The target was an Hsp70 family protein from Thermodesulfobacteriota, and the sequence used may represent a single domain of it.

Target sequence: MKYGLDFGTSNSDISYNNGNSVEVLPIEPTSRAKEIMASLWFFDYEDEFWSFGKSAYEQYTETLGEGRLIQSLKKYLSDPTLKNTYVHKRTVDFDELVMLFLKEMKEKADQLTGEDVRNITIGNPVNFSDSGKNDIALQRIEKGAQDAGF

The starting design was a 94-residue minibinder: SNLEDLLEEEENFEGLTEDEIIPVIILQIILLLVAIHAWVKANPDSKKGKKIKKKLKVAKKILMEQLKNLDKETLKDIKKLKKFVKDIMKEVNQ

Co-folded model of the target and the binder:
């Protein structure tokens, strides 16, 4: 597996095995911790586009909140009754939100490695569930990764 | 999402590095700015509203510059901005 993906409630990262060593990729090059991408989504109501991680912070600040900020999504993935949310003009599935975020991570990672990597290991589940809830959240993250092109 | 809950969250950062704490505080600052902005929009013609709008613009500019230079910011610098923004919110509530 060339990539190791950690999709967290607050922070996410992605590691790369180049055959000799494993490194956590600096997918947020302008951040203090360049390897850490905040698990944030922002949808700009006026221009109708998604931004993620640090860019979500920047757009939320720039627009002074004229959009939809989504945070802590992983927290809700263990509950199968929580499927979607309304954003601007349509219903958006939580599974789509997972896919969109992971796609951004993949694009940033692939640009750094120069590869189109599709083989990944998905990291640890959240620490606050019984085993059934962890399995549900992991399955949704795995599906989102497949849909994002991993 | 509840501003009061976010502001009253204990700064229980035990076991967290500065790199892990700073993003949390940045988000707290942004949510305060958003709340202040919403209040300014609801009070556009008041003398108080115009005064707070000017302070909001200053705070937004400082935060945008800090976001561009995040790798160089210290926890002390970020907390100083948070206090400035909290003082604006206090003025809103007077």
């Amino acid at each position: 597996m060339k990539y190791g993906l950690d999709f967290g409630t607050s922070n996410s990262d992605i590691s790369y095995n180049n055959g000799n060593s494993v490194e956590v990729l600096p997918i947020e090059p302008t951040s203090r911790a360049k390897e850490i991408m905040a698990s944030l989504w922002f949808f700009d109501y006026e221009d109708e586009f998604w931004s993620f991680g640090k860019s979500a912070y920047e757009q939320y600040t720039e627009t002074l909140g004229e959009g939809r900020l989504i945070q802590s999504l992983k927290k809700y993935l263990s509950d199968p009754t929580l499927k979607n949310t309304y954003v601007h003009k349509r219903t958006v599935d939580f599974d789509e939100l997972v896919m969109l975020f992971l796609k951004e991570m993949k694009e940033k990672a692939d640009q750094l490695t120069g590869e189109d990597v599709r083989n990944i290991t998905i990291g640890n589940p959240v620490n606050f569930s019984d085993s059934g809830k962890n399995d549900i959240a992991l399955q949704r993250i795995e599906k989102g990764a497949q849909d994002a092109g991993f | 999402s509840n501003l009061e809950d976010l502001l009253e969250e204990e700064e229980n950062f035990e076991g967290l590095t500065e790199d892990e704490i700073i993003p949390v505080i940045i988000l707290q600052i942004i949510l305060l700015l958003v709340a202040i902005h919403a209040w300014v929009k609801a009070n556009p013609d008041s003398k108080k509203g115009k005064k707070i709008k000017k302070k909001l613009k200053v705070a937004k500019k400082i935060l945008m510059e800090q976001l561009k230079n995040l790798d160089k910011e210290t926890l002390k610098d970020i907390k100083k901005l948070k206090k400035f923004v909290k003082d604006i919110m206090k003025e809103v509530n007077q």

The site centred on a target helix bearing K54, Y57, E58, Y60, T61 and E62, flanked by the L64–E66 loop and a loop that included T30, S31, R32 and K34. The binder met it with its third and fourth helices and the loop following them. Every structure, gain, loss and neutral effect described here was estimated by computation, not measured.

The first variant combined E18D, L70M and E73Y. Binder E18 had formed a salt bridge with target R32, L70 had rested on target S31, and E73 had made a backbone hydrogen bond to R32. The combination ranked higher than the start and became the current lead. D18 had no stable contact, M70 lay against target R32 and K54, and Y73 kept the backbone bond. Methionine's reach along those long side chains may have helped, although no replacement was tested alone.

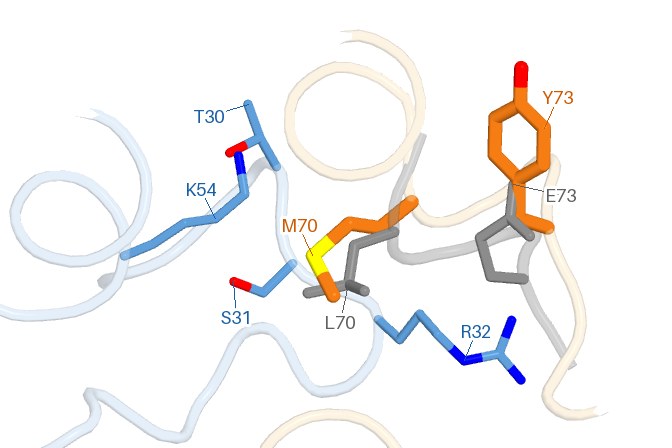
L70M and E73Y near target T30, S31, R32 and K54, with old side chains gray, new ones orange and target residues blue. Only one of the repeated predictions is pictured each time, with dashes for its possible hydrogen bonds; the text follows the consensus of the predictions, so the two can differ.

K60H replaced a binder lysine that touched target T61, E62 and L64, with both a salt bridge to E62 and a hydrogen bond to its backbone. It was predicted to be strongly deleterious. H60 still touched L64 and bonded to the T61 backbone, but no longer engaged E62. Histidine, shorter and mostly uncharged, probably could not stand in for lysine beside that acidic residue.

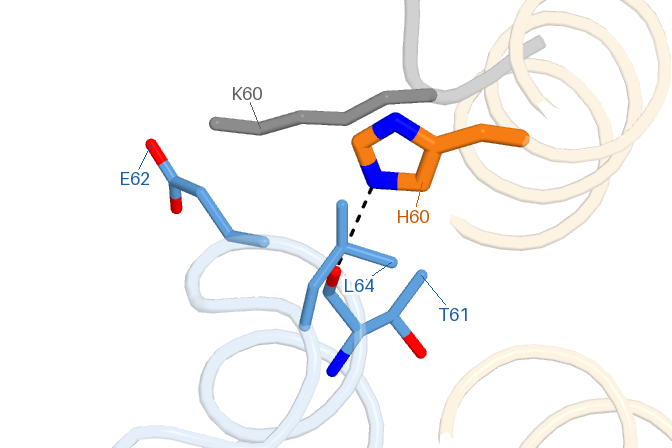
K60H beside target T61, E62 and L64.

N2I changed a residue near the binder's N-terminus that had no lasting contact with the target. The replacement was predicted to be neutral and was not kept. Isoleucine also stayed clear of the target, which likely explained the lack of effect.

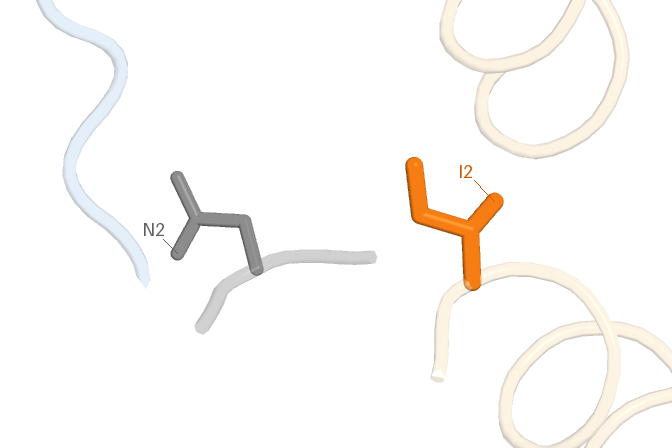
N2I, with the old binder superimposed on the new pose and no target residue close enough to draw.

In the third helix, L33R replaced a binder leucine that only grazed target L64. This variant ranked far below the current lead. Its placement on the target was uncertain, so no new contacts could be assigned. A long, charged side chain may have disturbed packing within the binder or fitted poorly beside L64.

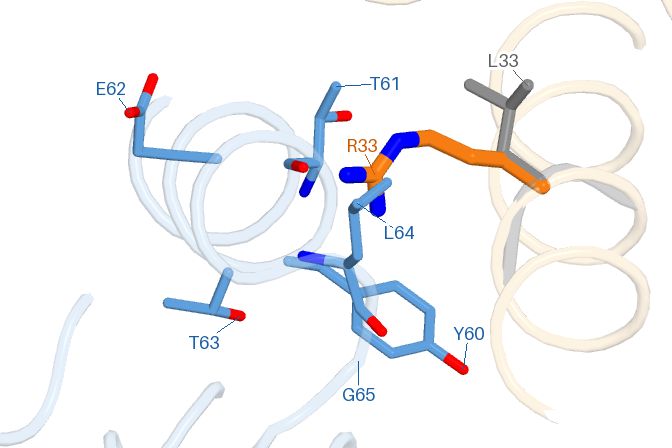
L33R overlaid on the earlier pose, near target residues Y60 to G65.

One turn along, H37F replaced a binder histidine that lay against target L64. The prediction was that it was very harmful, and no reliable binding pose emerged. Phenylalanine might seem a natural partner for leucine, so the contacts did not explain this; histidine's smaller size or polarity may have mattered.

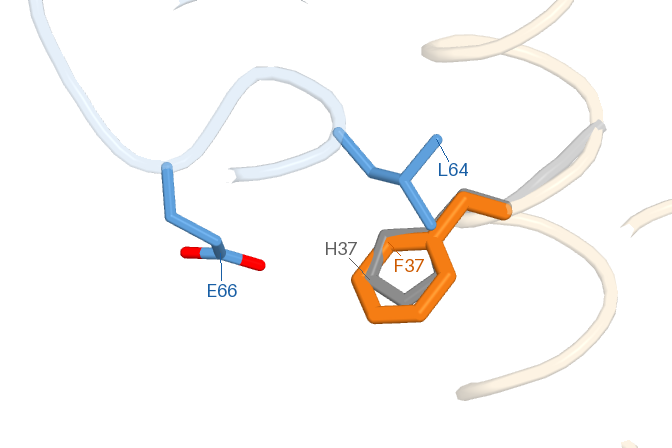
H37F overlaid on the earlier pose, beside target L64 and E66.

V34I added one carbon to a binder valine nestled against target Y60, L64 and G65. It was predicted to be beneficial and was carried forward. I34 kept the same partners, while nearby contacts shifted: binder L27 moved from target Y57 to Y60, and M70 gained a backbone-to-backbone hydrogen bond with target T30. Isoleucine probably filled this nonpolar patch more completely while retaining valine's branched shape.

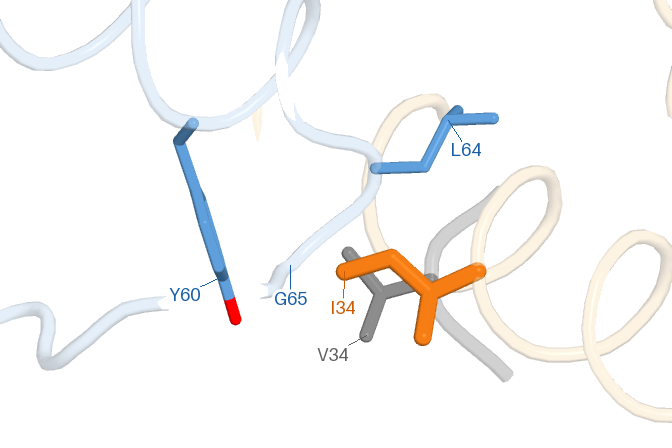
V34I against target Y60, L64 and G65.

P23A and L27T were tried together. Binder P23 had leaned on target Y57 and made a backbone hydrogen bond to it, and L27 had covered target Y60. The pair ranked much lower, with no well-defined complex. Both replacements removed nonpolar surface facing the tyrosines, a plausible cause, though their effects could not be separated.

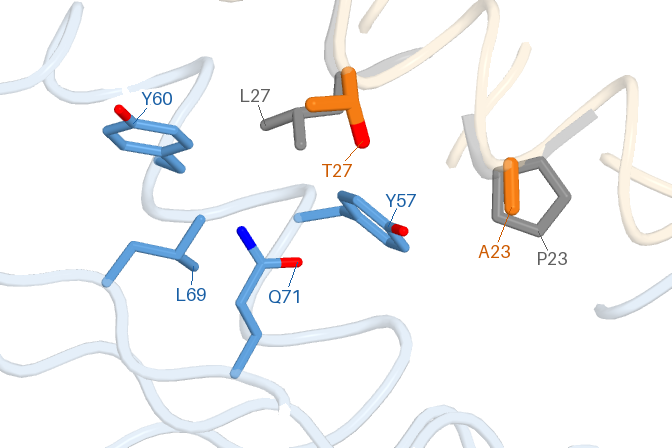
P23A and L27T overlaid on the earlier pose, near target Y57, Y60, L69 and Q71.

The next variant paired L31I with D71P. In the current lead, binder L31 only brushed target Y60, and loop residue D71 formed a salt bridge with target K34. Together they were predicted to be highly deleterious, and the binder could not be placed with confidence. Proline removed a charge and would restrict the loop backbone, but isoleucine's different branching could also have disturbed helix packing.

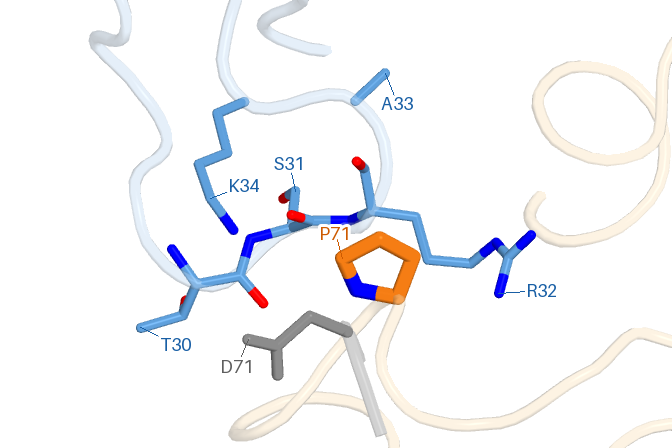
D71P overlaid on the earlier pose, beside the target loop from T30 to K34.

N69A, D71V and Y73Q all fell in that binder loop. N69 had lightly touched target T30, D71 had paired with K34, and Y73 had made a backbone hydrogen bond to R32. The variant fell far down the ranking and gave no dependable pose. Like the preceding variant, it lacked the aspartate facing K34, which suggested a role for that charge without isolating it.

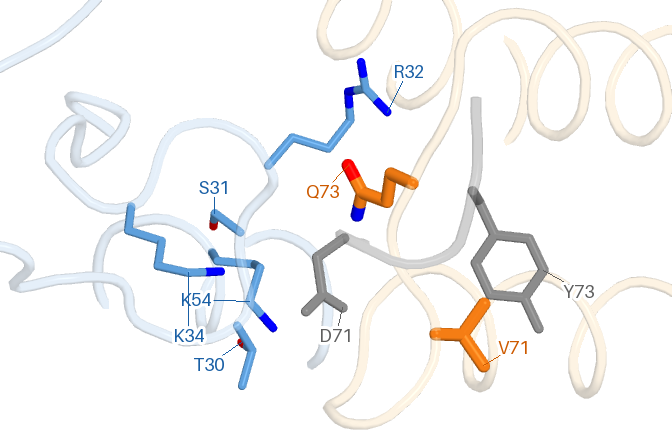
D71V and Y73Q overlaid on the earlier pose, near target T30, S31, R32, K34 and K54.

K68L replaced a lysine in the binder's fourth helix that had only glancing contact with target T30, K54 and E58. A large harmful effect was predicted, and the docking became uncertain. Such light contacts did not account for the size of the loss, although leucine may have been ill suited to these polar, charged surroundings.

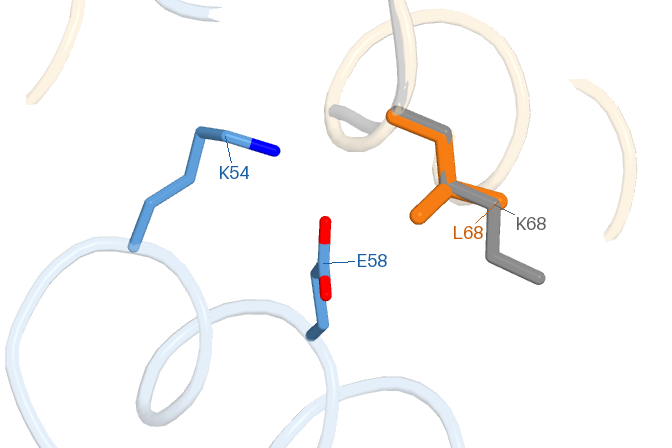
K68L overlaid on the earlier pose, near target K54 and E58.

I26L and I34N altered two binder isoleucines, the first lying on target Y57 and the second on Y60, L64 and G65. This variant ranked far lower than the current lead. No trustworthy pose was obtained. A polar amide in the patch where isoleucine had improved on valine was the likelier cause, but I26L could have contributed.

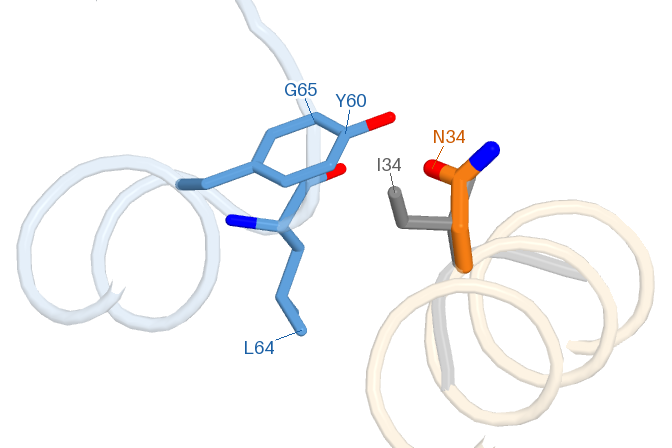
I34N overlaid on the earlier pose, beside target Y60, L64 and G65.

P23R replaced the binder proline that sat against target Y57 and made a backbone hydrogen bond to it. Predicted to be helpful, it gave the new current lead. R23 lost that bond but still lay on Y57, reached target A38 and hydrogen-bonded to target N11. Binder D71 also gained a backbone-to-backbone bond with target T30. A long, flexible side chain apparently reached surface that proline could not, and removing proline may have eased the helix.

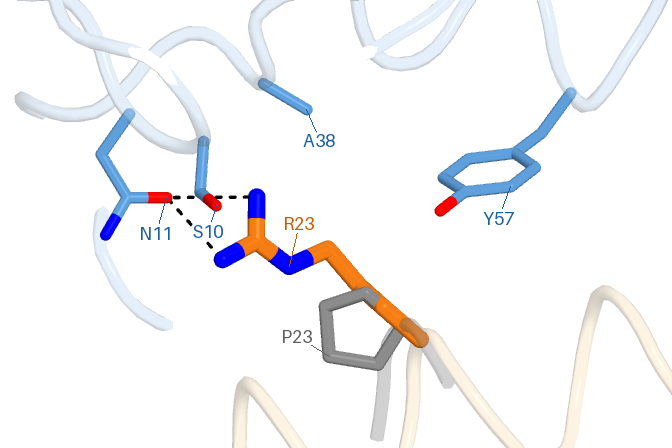
P23R near target S10, N11, A38 and Y57.

L67E replaced a leucine in the binder's fourth helix that rested on target Y57 and E58 and made a backbone hydrogen bond to K54. It was predicted to be severely deleterious. The binder adopted a different pose, in which E67 had no persistent target contact. A carboxylate was probably a poor fit against the tyrosine ring and may have been repelled by E58.

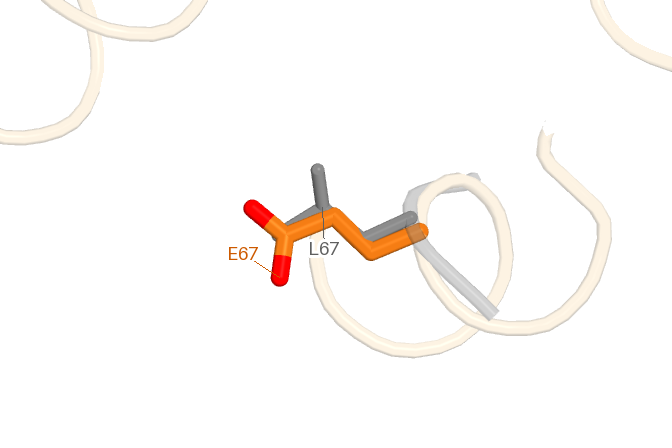
L67E, with the old binder superimposed on the new pose and no target residue close enough to draw.

D18T and R23M came next. Binder D18 had only skimmed target R32, while R23 had engaged target N11, A38 and Y57. The pair ranked higher, and both replacements were carried forward. T18 remained marginal at R32; M23 lay on Y57 and restored the backbone hydrogen bond, giving up arginine's other contacts. Methionine may have suited the ring as a flexible, uncharged partner, though a contribution from D18T could not be excluded.

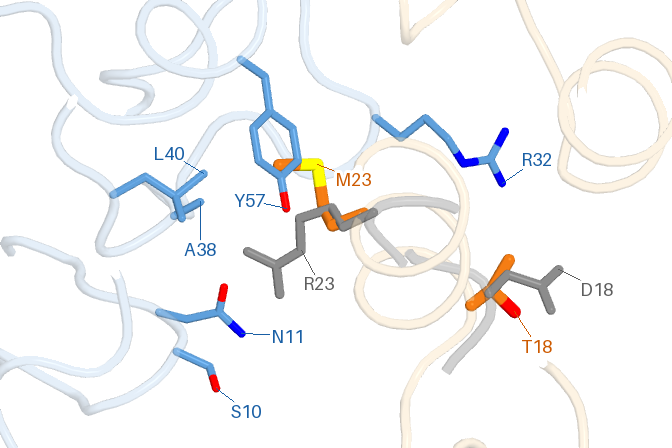
D18T and R23M near target N11, R32, A38, L40 and Y57.

Another variant combined L31M, L33Y and M64A. Binder L31 had rested on target Y60, L33 had been in faint contact with T61 and L64, and M64 had spanned E58, T61 and E62. The set was predicted to be very harmful and left the binding arrangement unresolved. Alanine would remove most of methionine's coverage of the target helix, and tyrosine might crowd position 33, but no single cause was established.

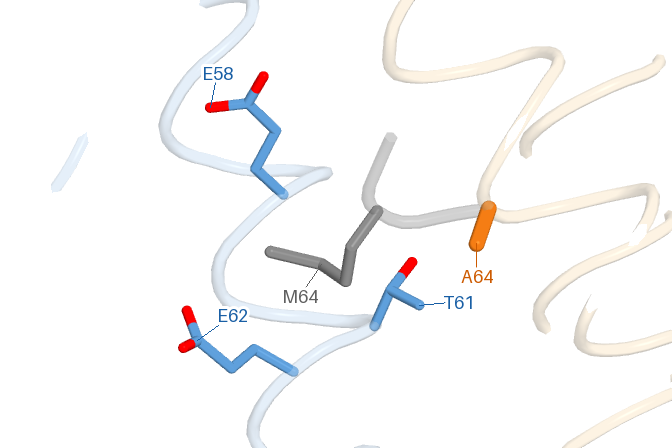
M64A beside target E58, T61 and E62.

L67D changed the binder leucine lying on target Y57 and E58, with its backbone bond to K54. The variant ranked far beneath the current lead. It had no convincing pose. Together with L67E, this suggested that an acid of either length could not replace nonpolar packing so close to E58.

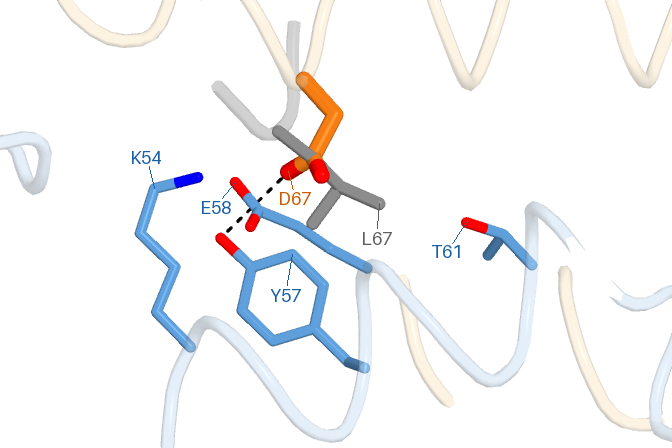
L67D near target K54, Y57, E58 and T61.

M23W replaced the binder methionine that lay on target Y57 and made a backbone hydrogen bond to it. It was predicted to be deleterious and was not kept. W23 touched target K54 and Y57, but the backbone bond disappeared, as did binder E20's hydrogen bond to target N11 and binder I26's contact with Y57. The rigid, bulky ring probably displaced neighbours that flexible methionine had accommodated.

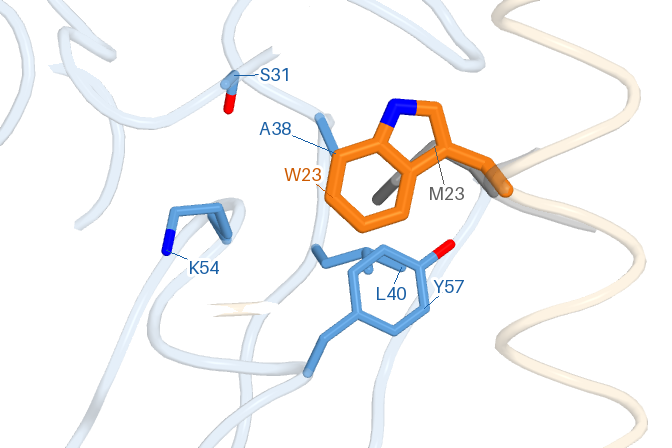
M23W near target S31, A38, L40, K54 and Y57.

The best design overall was the one produced by D18T and R23M. It differed from the start by E18T, P23M, V34I, L70M and E73Y, ranked far higher, and had a confidently predicted interface.

Final sequence: SNLEDLLEEEENFEGLTTDEIIMVIILQIILLLIAIHAWVKANPDSKKGKKIKKKLKVAKKILMEQLKNMDKYTLKDIKKLKKFVKDIMKEVNQ

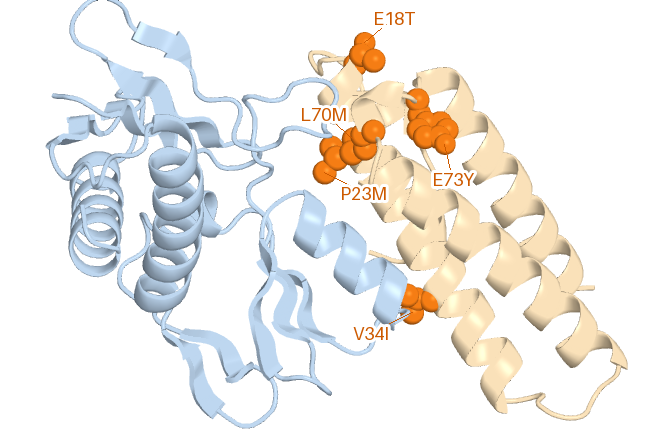
The final complex, with the target pale blue, the binder pale orange and side chains that differ from the start as orange spheres.

For this target, the predictions favored nonpolar coverage of Y57, Y60, T61 and L64, supplied by binder M23, I26, L27, I30, L31, I34, L63, M64 and L67. Position 34 did best with isoleucine. Position 23 favored a long, flexible side chain such as methionine or arginine, and position 67 favored leucine over either acid. Around this core, the predictions supported keeping binder K60 opposite target E62, along with H37 and K68. Binder D71 opposite target K34 also appeared worth keeping, though it was only changed in combinations, and the loop from M70 to Y73 supplied backbone hydrogen bonds to target T30 and R32.

The predictions argued against acids at binder position 67, histidine at 60, tryptophan at 23 and, less directly, smaller or more polar residues facing the target tyrosines. They also disfavored phenylalanine at 37, arginine at 33 and leucine at 68, the last two showing that a residue with little target contact was not necessarily free to change.